# Mutating a minibinder against a nuclear transport factor 2 family protein

The target was a nuclear transport factor 2 family protein from Aestuariivirga sp.

Target sequence: MGLDPVALVVSYHKALNRYDAEEVKRFFAPDARYLSPGVNGAIAGRDAIIAAFSAYFAEHPDQHAVDESIVALNPCAARSVWRLAATSTSTGEAYERRGTETVTFDESGLIVSVVVEDQ

Starting binder: SLSVLQRVAQAMGQFERENSGDEDASRAARDYLAQAERVAAEAERRGLTPAEVDRAILKMMEPI

Predicted complex (target, then binder):
Amino acid sequence: MGLDPVALVVSYHKALNRYDAEEVKRFFAPDARYLSPGVNGAIAGRDAIIAAFSAYFAEHPDQHAVDESIVALNPCAARSVWRLAATSTSTGEAYERRGTETVTFDESGLIVSVVVEDQ
Amino acid sequence: SLSVLQRVAQAMGQFERENSGDEDASRAARDYLAQAERVAAEAERRGLTPAEVDRAILKMMEPI
């Protein structure tokens, strides 16, 4: 297994910060799952994940996320400790979030799982 | 002054246009908008203000 999961997460997060839906889409396997335990934010399938990102970024065009650390959990998975700030365009309300994100890759380097846990 | 629901509808319309001919993408966009519509309808049935309806839809988006 020749993957570098930390480098893959760095690249994935850079694509997210550019809000390039076609670039972001290419990181995901077709049947990927995006999970946010505790808020029932489970999303199944690449197209559903990208639709949700598209709506979220349209509403929060100033979102900025920073990885405070990224560590490999195994050859195919890495975990980020992150923080972000965003403002809702519709309401003008600003907020901050902190948490962890665990990203798991298949053998080809595509994302099969993202698990977000808020702090 | 657009509501959050109106902005979701605009975003899903744009997403479908950018993915013209992709049936799976179109279904995903319609399903996402339908989810937001259900959140809004439930909030409205409860008598919530327009601002509270907006916050309910924003809450739906936060897991991403």
């Amino acid at each position: 297994m020749g993957l570098d999961p930390v480098a893959l997460v760095v690249s994935y997060h850079k694509a997210l910060n550019r809000y390039d839906a076609e670039e972001v889409k290419r990181f995901f396997a077709p049947d990927a799952r995006y999970l946010s335990p505790g808020v029932n934010g489970a999303i199944a399938g690449r197209d559903a994940i990208i639709a949700a990102f598209s709506a979220y970024f349209a509403e929060h065009p100033d979102q900025h996320a920073v990885d405070e650390s990224i560590v490999a959990l195994n050859p195919c998975a890495a975990r980020s400790v992150w923080r972000l700030a965003a403002t809702s365009t519709s309401t003008g309300e600003a907020y901050e979030r902190r948490g962890t994100e665990t990203v798991t890759f298949d053998e080809s380097g595509l994302i099969v799982s993202v698990v977000v846990e808020d702090q | 002054s657009l509501s959050v629901l109106q902005r979701v509808a605009q975003a899903m319309g744009q997403f479908e246009r950018e993915n013209s001919g992709d049936e799976d993408a179109s279904r995903a966009a319609r399903d996402y908008l339908a989810q937001a519509e259900r959140v809004a309808a439930e909030a409205e049935r409860r008598g919530l203000t327009p601002a509270e309806v907006d916050r309910a839809i924003l809450k739906m988006m936060e897991p991403i």

All structures and binding changes described here are computational predictions, not experimental observations.

1. Ala28Pro changed a residue in the binder's second helix that rested against the target's Asp47. The mutation was expected to hurt binding badly. Proline touched both Asp47 and Ala48 of the target, but the binder's distant Pro63 lost its backbone hydrogen bond to target Ser36. Proline cannot donate a backbone hydrogen bond, so it may have distorted the helix.

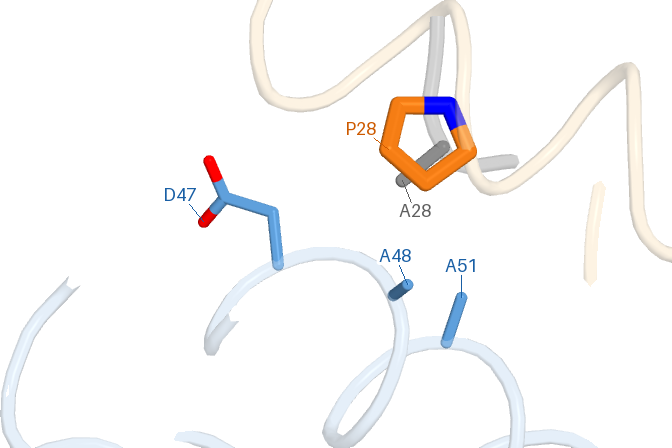
Ala28Pro near target Asp47, Ala48 and Ala51, with the old side chain gray, the new one orange and target residues blue. Only one of the repeated predictions is pictured each time, with dashes for its possible hydrogen bonds; the description keeps to bonds found in a majority of the models.

2. Val4Tyr + Ala25Ile altered a first-helix valine lying against target Ser90 and a second-helix alanine that grazed target Asp47. Together they were expected to hurt a great deal. The binder could no longer be placed reliably on the target. Either larger side chain might have crowded the interface.

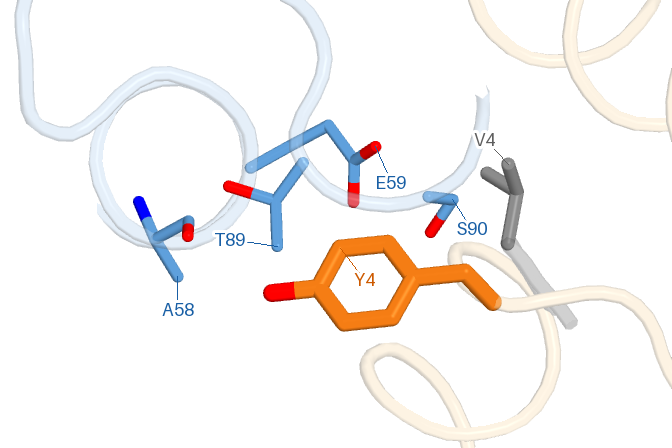
Val4Tyr, overlaid on the parent's pose, near target Ala58, Glu59, Thr89 and Ser90.

3. Tyr32Val replaced a second-helix ring that lay across the target's Ala52 and Ala55. This was expected to hurt severely, and no dependable binding pose emerged. Alanines leave a shallow surface for a ring to cover, and valine was probably too short to do so.

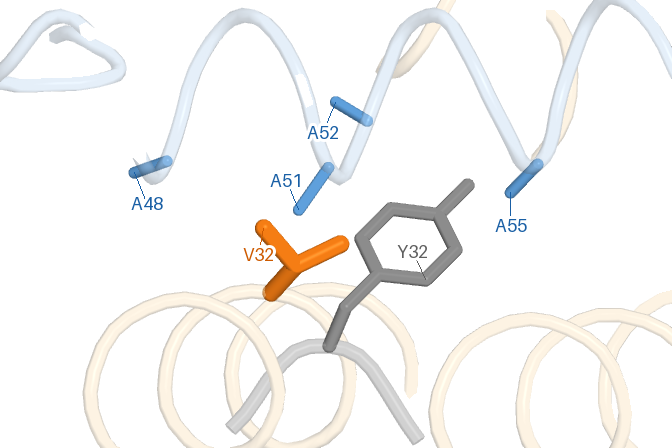
Tyr32Val beside target Ala48, Ala51, Ala52 and Ala55.

4. Phe15Val + Tyr32Phe changed two aromatic residues facing the same target helix: Phe15 touched Ile50 and Ala51, while Tyr32 touched Ala52 and Ala55. The pair was expected to hurt heavily, and the pose became uncertain. Losing the ring at position 15 seems a likely cause, though the missing hydroxyl at 32 could also have mattered.

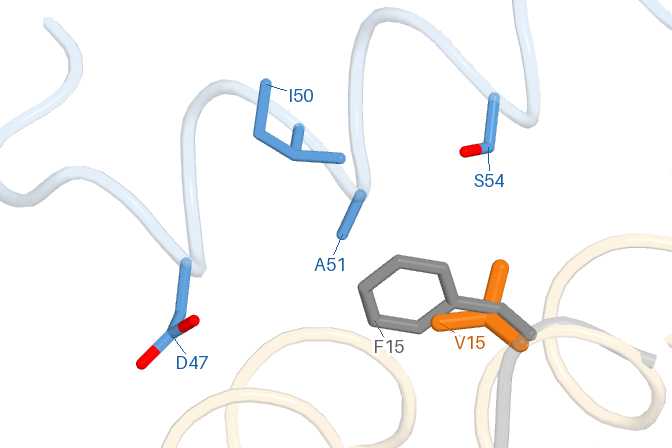
Phe15Val, overlaid on the parent's pose, near target Asp47, Ile50, Ala51 and Ser54.

5. Arg55Val + Glu62Asp replaced a third-helix arginine paired with target Glu93 and a tail glutamate whose backbone hydrogen-bonded to target Arg97. The variant was expected to hurt. Val55 made no lasting contact, and Asp62 only brushed target Ser36, Gly38, Val39 and Tyr56. The binder's Arg7 and Leu58 also lost contacts. Giving up the salt bridge or the backbone bond could explain the result.

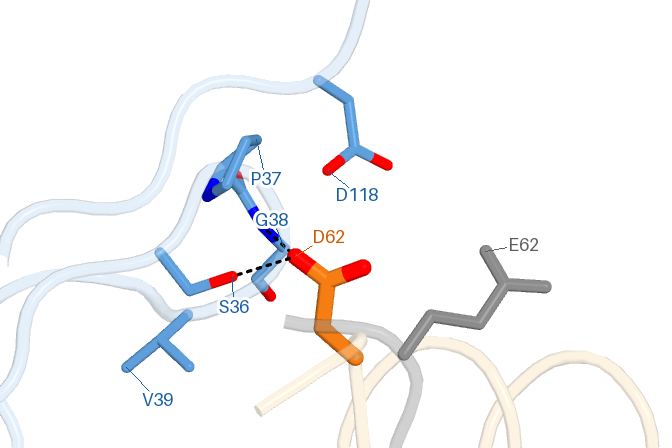
Glu62Asp among target Ser36, Pro37, Gly38, Val39 and Asp118.

6. Arg7Asn + Ala25Tyr changed a well-connected arginine in the first helix, along with the alanine near target Asp47. On the target, Arg7 formed a salt bridge with Glu59, hydrogen-bonded to Ser90 and the Ala58 backbone, and leaned on Thr89. The combination was expected to hurt sharply, with no reliable placement of the binder. Short, neutral asparagine probably could not sustain that network, although the bulky tyrosine may have shared the blame.

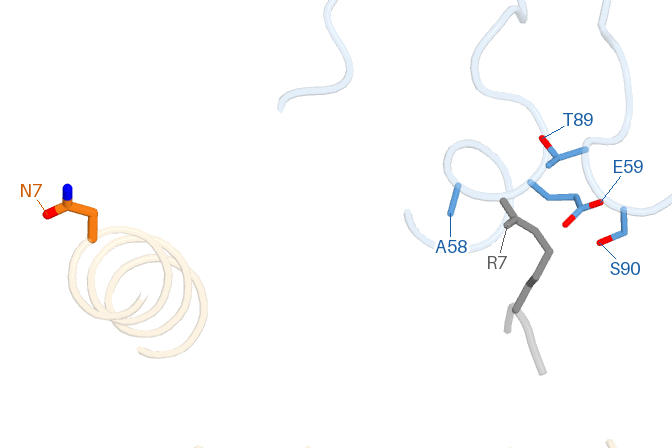
Arg7Asn, overlaid on the parent's pose, near target Ala58, Glu59, Thr89 and Ser90.

7. Ala25Gly + Asp54Glu involved residues in the second and third helices that only skimmed target Asp47 and Thr91, respectively. The mutations were expected to hurt considerably, leaving the pose unresolved. Such light contacts do not explain the result. Glycine may have loosened its helix, or the longer glutamate may have approached the target's acidic Glu93.

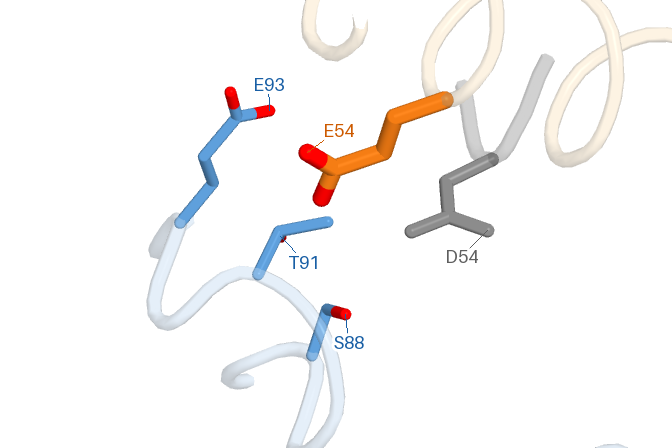
Asp54Glu, overlaid on the parent's pose, near target Ser88, Thr91 and Glu93.

8. Asp24Tyr replaced a second-helix aspartate that sat close to the target's Asp47, another negative charge. It was expected to make little difference. Tyrosine removed the like-charge pairing but hardly reached Asp47, and the binder's Arg7 lost its hydrogen bond to target Ser90. The repulsion may have been mild, or its relief offset. The mutation was not kept.

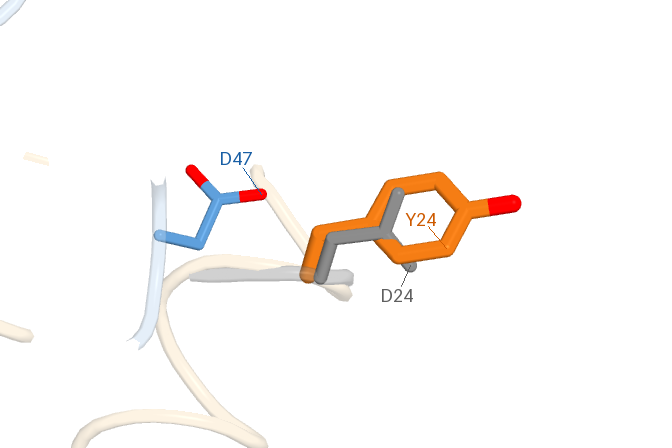
Asp24Tyr next to target Asp47.

9. Asp54Ala + Leu58Glu changed two third-helix residues: Asp54 grazed target Thr91, and Leu58 nestled against target Glu59 and Ser88. A large loss was predicted, with the pair expected to hurt so much that no convincing pose remained. Putting a negative charge beside Glu59 in place of a nonpolar contact is a plausible cause, but neither mutation was tried alone.

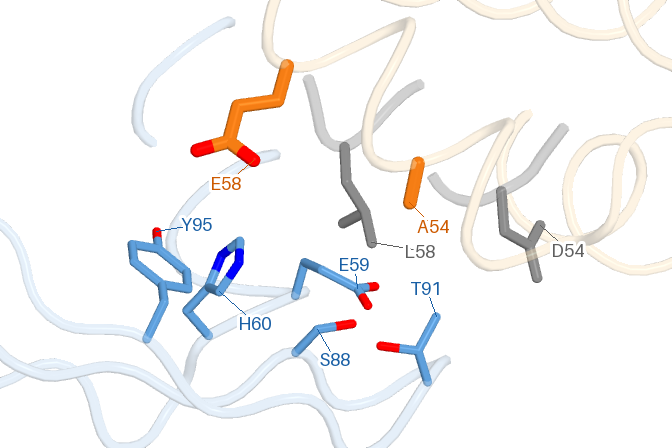
Leu58Glu and Asp54Ala, overlaid on the parent's pose, near target Glu59, His60, Ser88, Thr91 and Tyr95.

10. Leu2Tyr altered a residue at the binder's N-terminus that made only glancing contact with target Ser90. Predicted binding stayed about the same, and the parent was retained. Tyrosine found no stable partner on the target, suggesting that this position lay largely outside the interface.

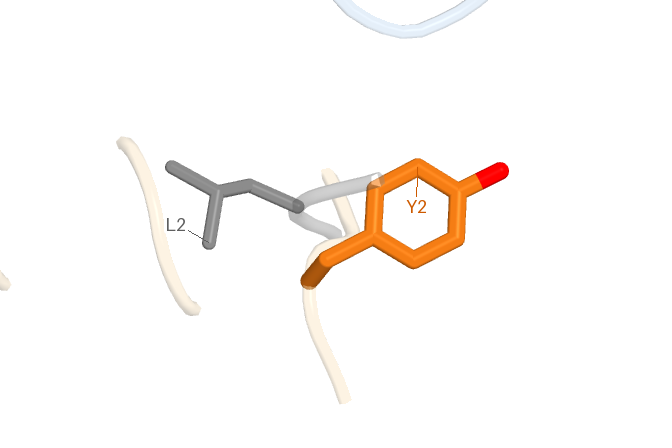
Leu2Tyr, with no target residue close enough to be drawn.

11. Arg7Tyr changed only the arginine that linked target Ala58, Glu59, Thr89 and Ser90. It was expected to hurt greatly, and the binder's position became unclear. Tyrosine can hydrogen-bond, but it is rigid and uncharged. With no accompanying mutation, this result suggested that the site depended on arginine's charge and flexible reach.

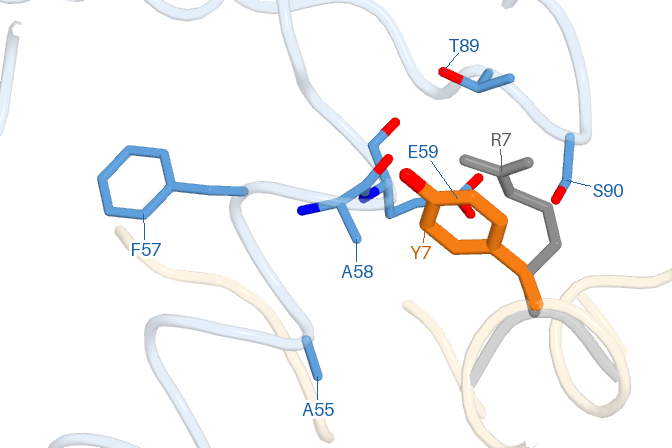
Arg7Tyr, overlaid on the parent's pose, near target Ala55, Phe57, Ala58, Glu59, Thr89 and Ser90.

12. Glu44Arg + Ile64Arg changed a second-helix residue with no lasting target contact and the binder's last residue. Ile64 sat against target Tyr34, Ala52, Phe53 and Tyr56, with a backbone hydrogen bond to Tyr34. The pair was expected to help, and this variant became the parent. Arg64 occupied a different site on the target, hydrogen-bonding to His13, forming a salt bridge with Glu101 and lying against Leu16, Trp82 and Val116. The binder's Pro63 now met the aromatic patch, and its Glu62 traded a backbone bond to target Arg97 for a salt bridge. Arginine's long stem and charged tip seem suited to this partly nonpolar, partly acidic site. Arg44 still made no steady contact, though its contribution could not be separated.

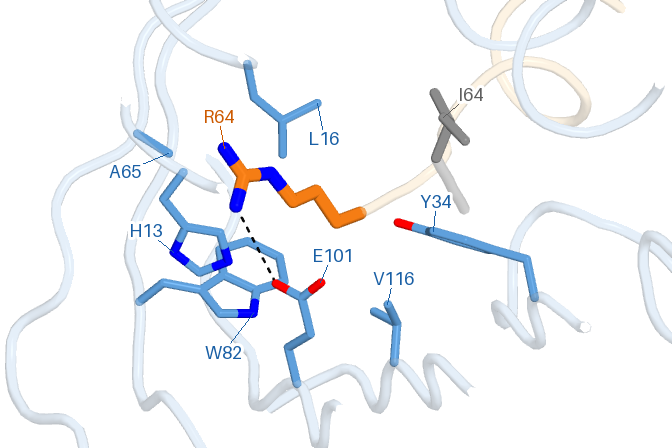
Ile64Arg, with the old binder overlaid on the new pose, among target His13, Leu16, Tyr34, Ala65, Trp82, Glu101 and Val116.

13. Ala25Leu + Tyr32Trp enlarged both the alanine skimming target Asp47 and the ring covering target Ala52 and Ala55. These mutations were expected to hurt substantially, and no trustworthy pose was found. Either could have been too bulky for the close fit against the target helix.

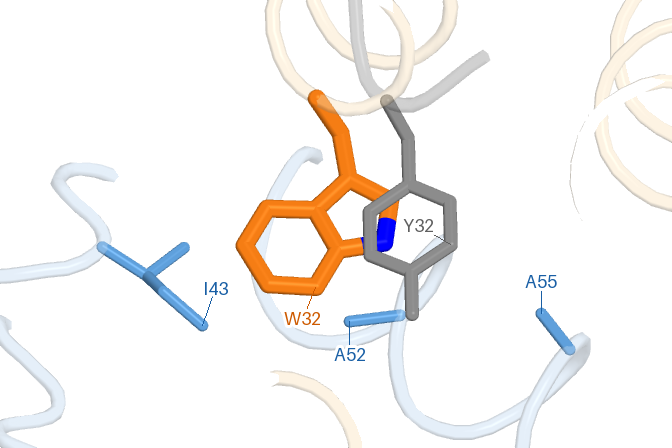
Tyr32Trp near target Ile43, Ala52 and Ala55.

14. Tyr32Arg placed a charged side chain where the ring had met target Ala52 and Ala55. Once again, the change was expected to hurt badly and left the binding pose in doubt. Those alanine side chains offer no partner for a charge. Taken with the other replacements here, this suggested a preference for tyrosine's particular size and shape.

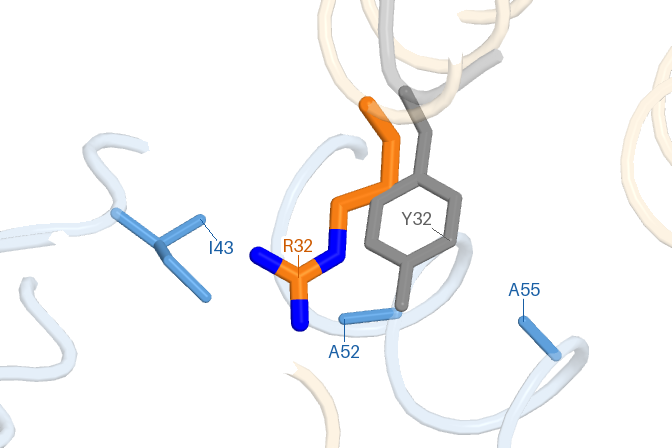
Tyr32Arg near target Ile43, Ala52 and Ala55.

15. Arg7Lys + Asn19Ser changed the arginine bridging target Ala58, Glu59, Thr89 and Ser90, plus a first-helix asparagine that brushed target Lys25. The variant was expected to hurt. Lys7 hydrogen-bonded to Thr89 and Ser90 but lost the links to Ala58 and Glu59, while Ser19 just grazed target Glu22. The binder's Val4 and Leu58 also slipped off target Ser90 and Ser88. Positive charge alone seemed insufficient, perhaps because arginine's broad tip can engage several partners at once, although Ser19 may have contributed.

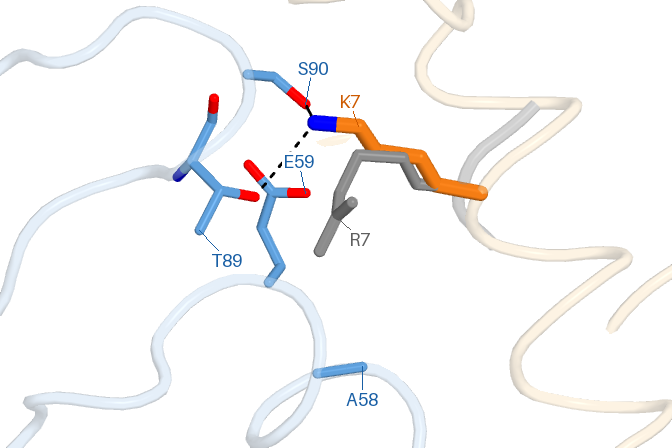
Arg7Lys near target Ala58, Glu59, Thr89 and Ser90.

16. Pro63Leu replaced the tail proline that rested on target Tyr34, Phe53 and Tyr56 and made backbone hydrogen bonds to Tyr34 and Ser36. The mutation was expected to help, so it was carried forward. Leucine kept the aromatic contacts, added target Ala52, and made its backbone bond to target Arg97 instead. The binder's Arg64 gained a backbone bond to Tyr34 and contact with target Ala65, while losing its Glu101 salt bridge. Leucine probably filled the nonpolar patch better, outweighing that loss and the approach of binder Glu62 to the target's like-charged Asp118.

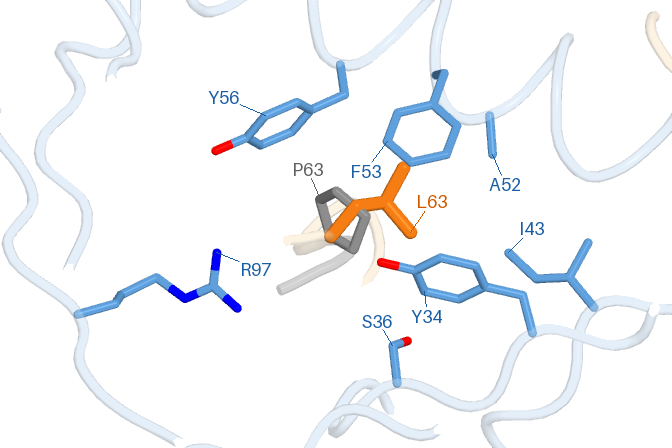
Pro63Leu among target Tyr34, Ser36, Ile43, Ala52, Phe53, Tyr56 and Arg97.

17. Phe15Trp + Asp24Ala altered the ring lying on target Ile50, Ala51 and Ser54 and the aspartate near target Asp47. Together they were expected to hurt. Tryptophan reached target Ala21 but lost Ala51, and alanine scarcely touched Asp47. The binder's Leu58 and Arg64 also lost contact with target Ser88 and Ala65, respectively. Since replacing Asp24 with tyrosine had changed little, the larger ring was the likelier cause.

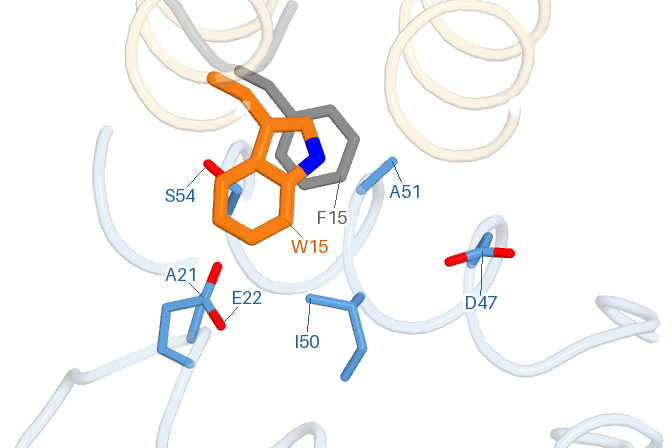
Phe15Trp near target Ala21, Glu22, Asp47, Ile50, Ala51 and Ser54.

The best design was variant 16, carrying Glu44Arg + Pro63Leu + Ile64Arg. It was predicted to bind far better than the starting binder, with a confidently modelled interface.

Final binder: SLSVLQRVAQAMGQFERENSGDEDASRAARDYLAQAERVAAEARRRGLTPAEVDRAILKMMELR

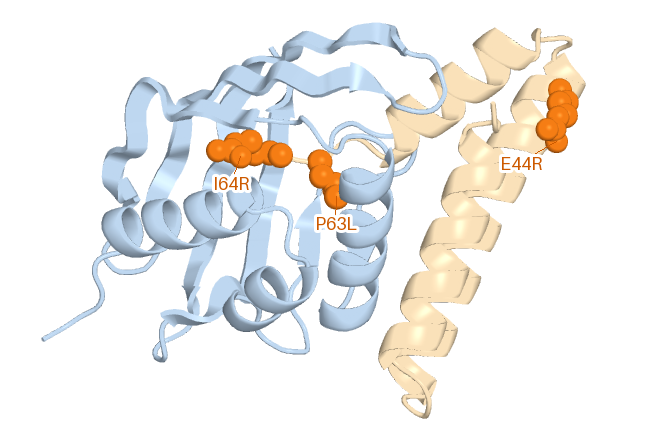
The final complex, with the target pale blue, the binder pale orange and side chains that differ from the start shown as orange spheres.

For this target, the predictions favor a nonpolar side chain such as leucine at binder position 63, against target Tyr34, Ala52, Phe53 and Tyr56. They favor arginine at 64, which in the final model touched target Trp82 and Val116, hydrogen-bonded to His13 and formed a salt bridge with Asp67. Along the target's alanine-rich helix, they favor keeping the binder's Tyr32 and Phe15, with Arg7 linking target Glu59 to the Thr89–Ser90 loop. Binder Leu58, Arg55 and Glu62 also look worth keeping, though they were changed only in pairs.

The predictions argue against proline at binder position 28, replacing Arg7 even with lysine, resizing the rings at 15 and 32, and placing an acid at 58. Every variant that changed Ala25 fared much worse, but always with a second mutation. Binder positions 2 and 24 each accepted tyrosine with no predicted gain.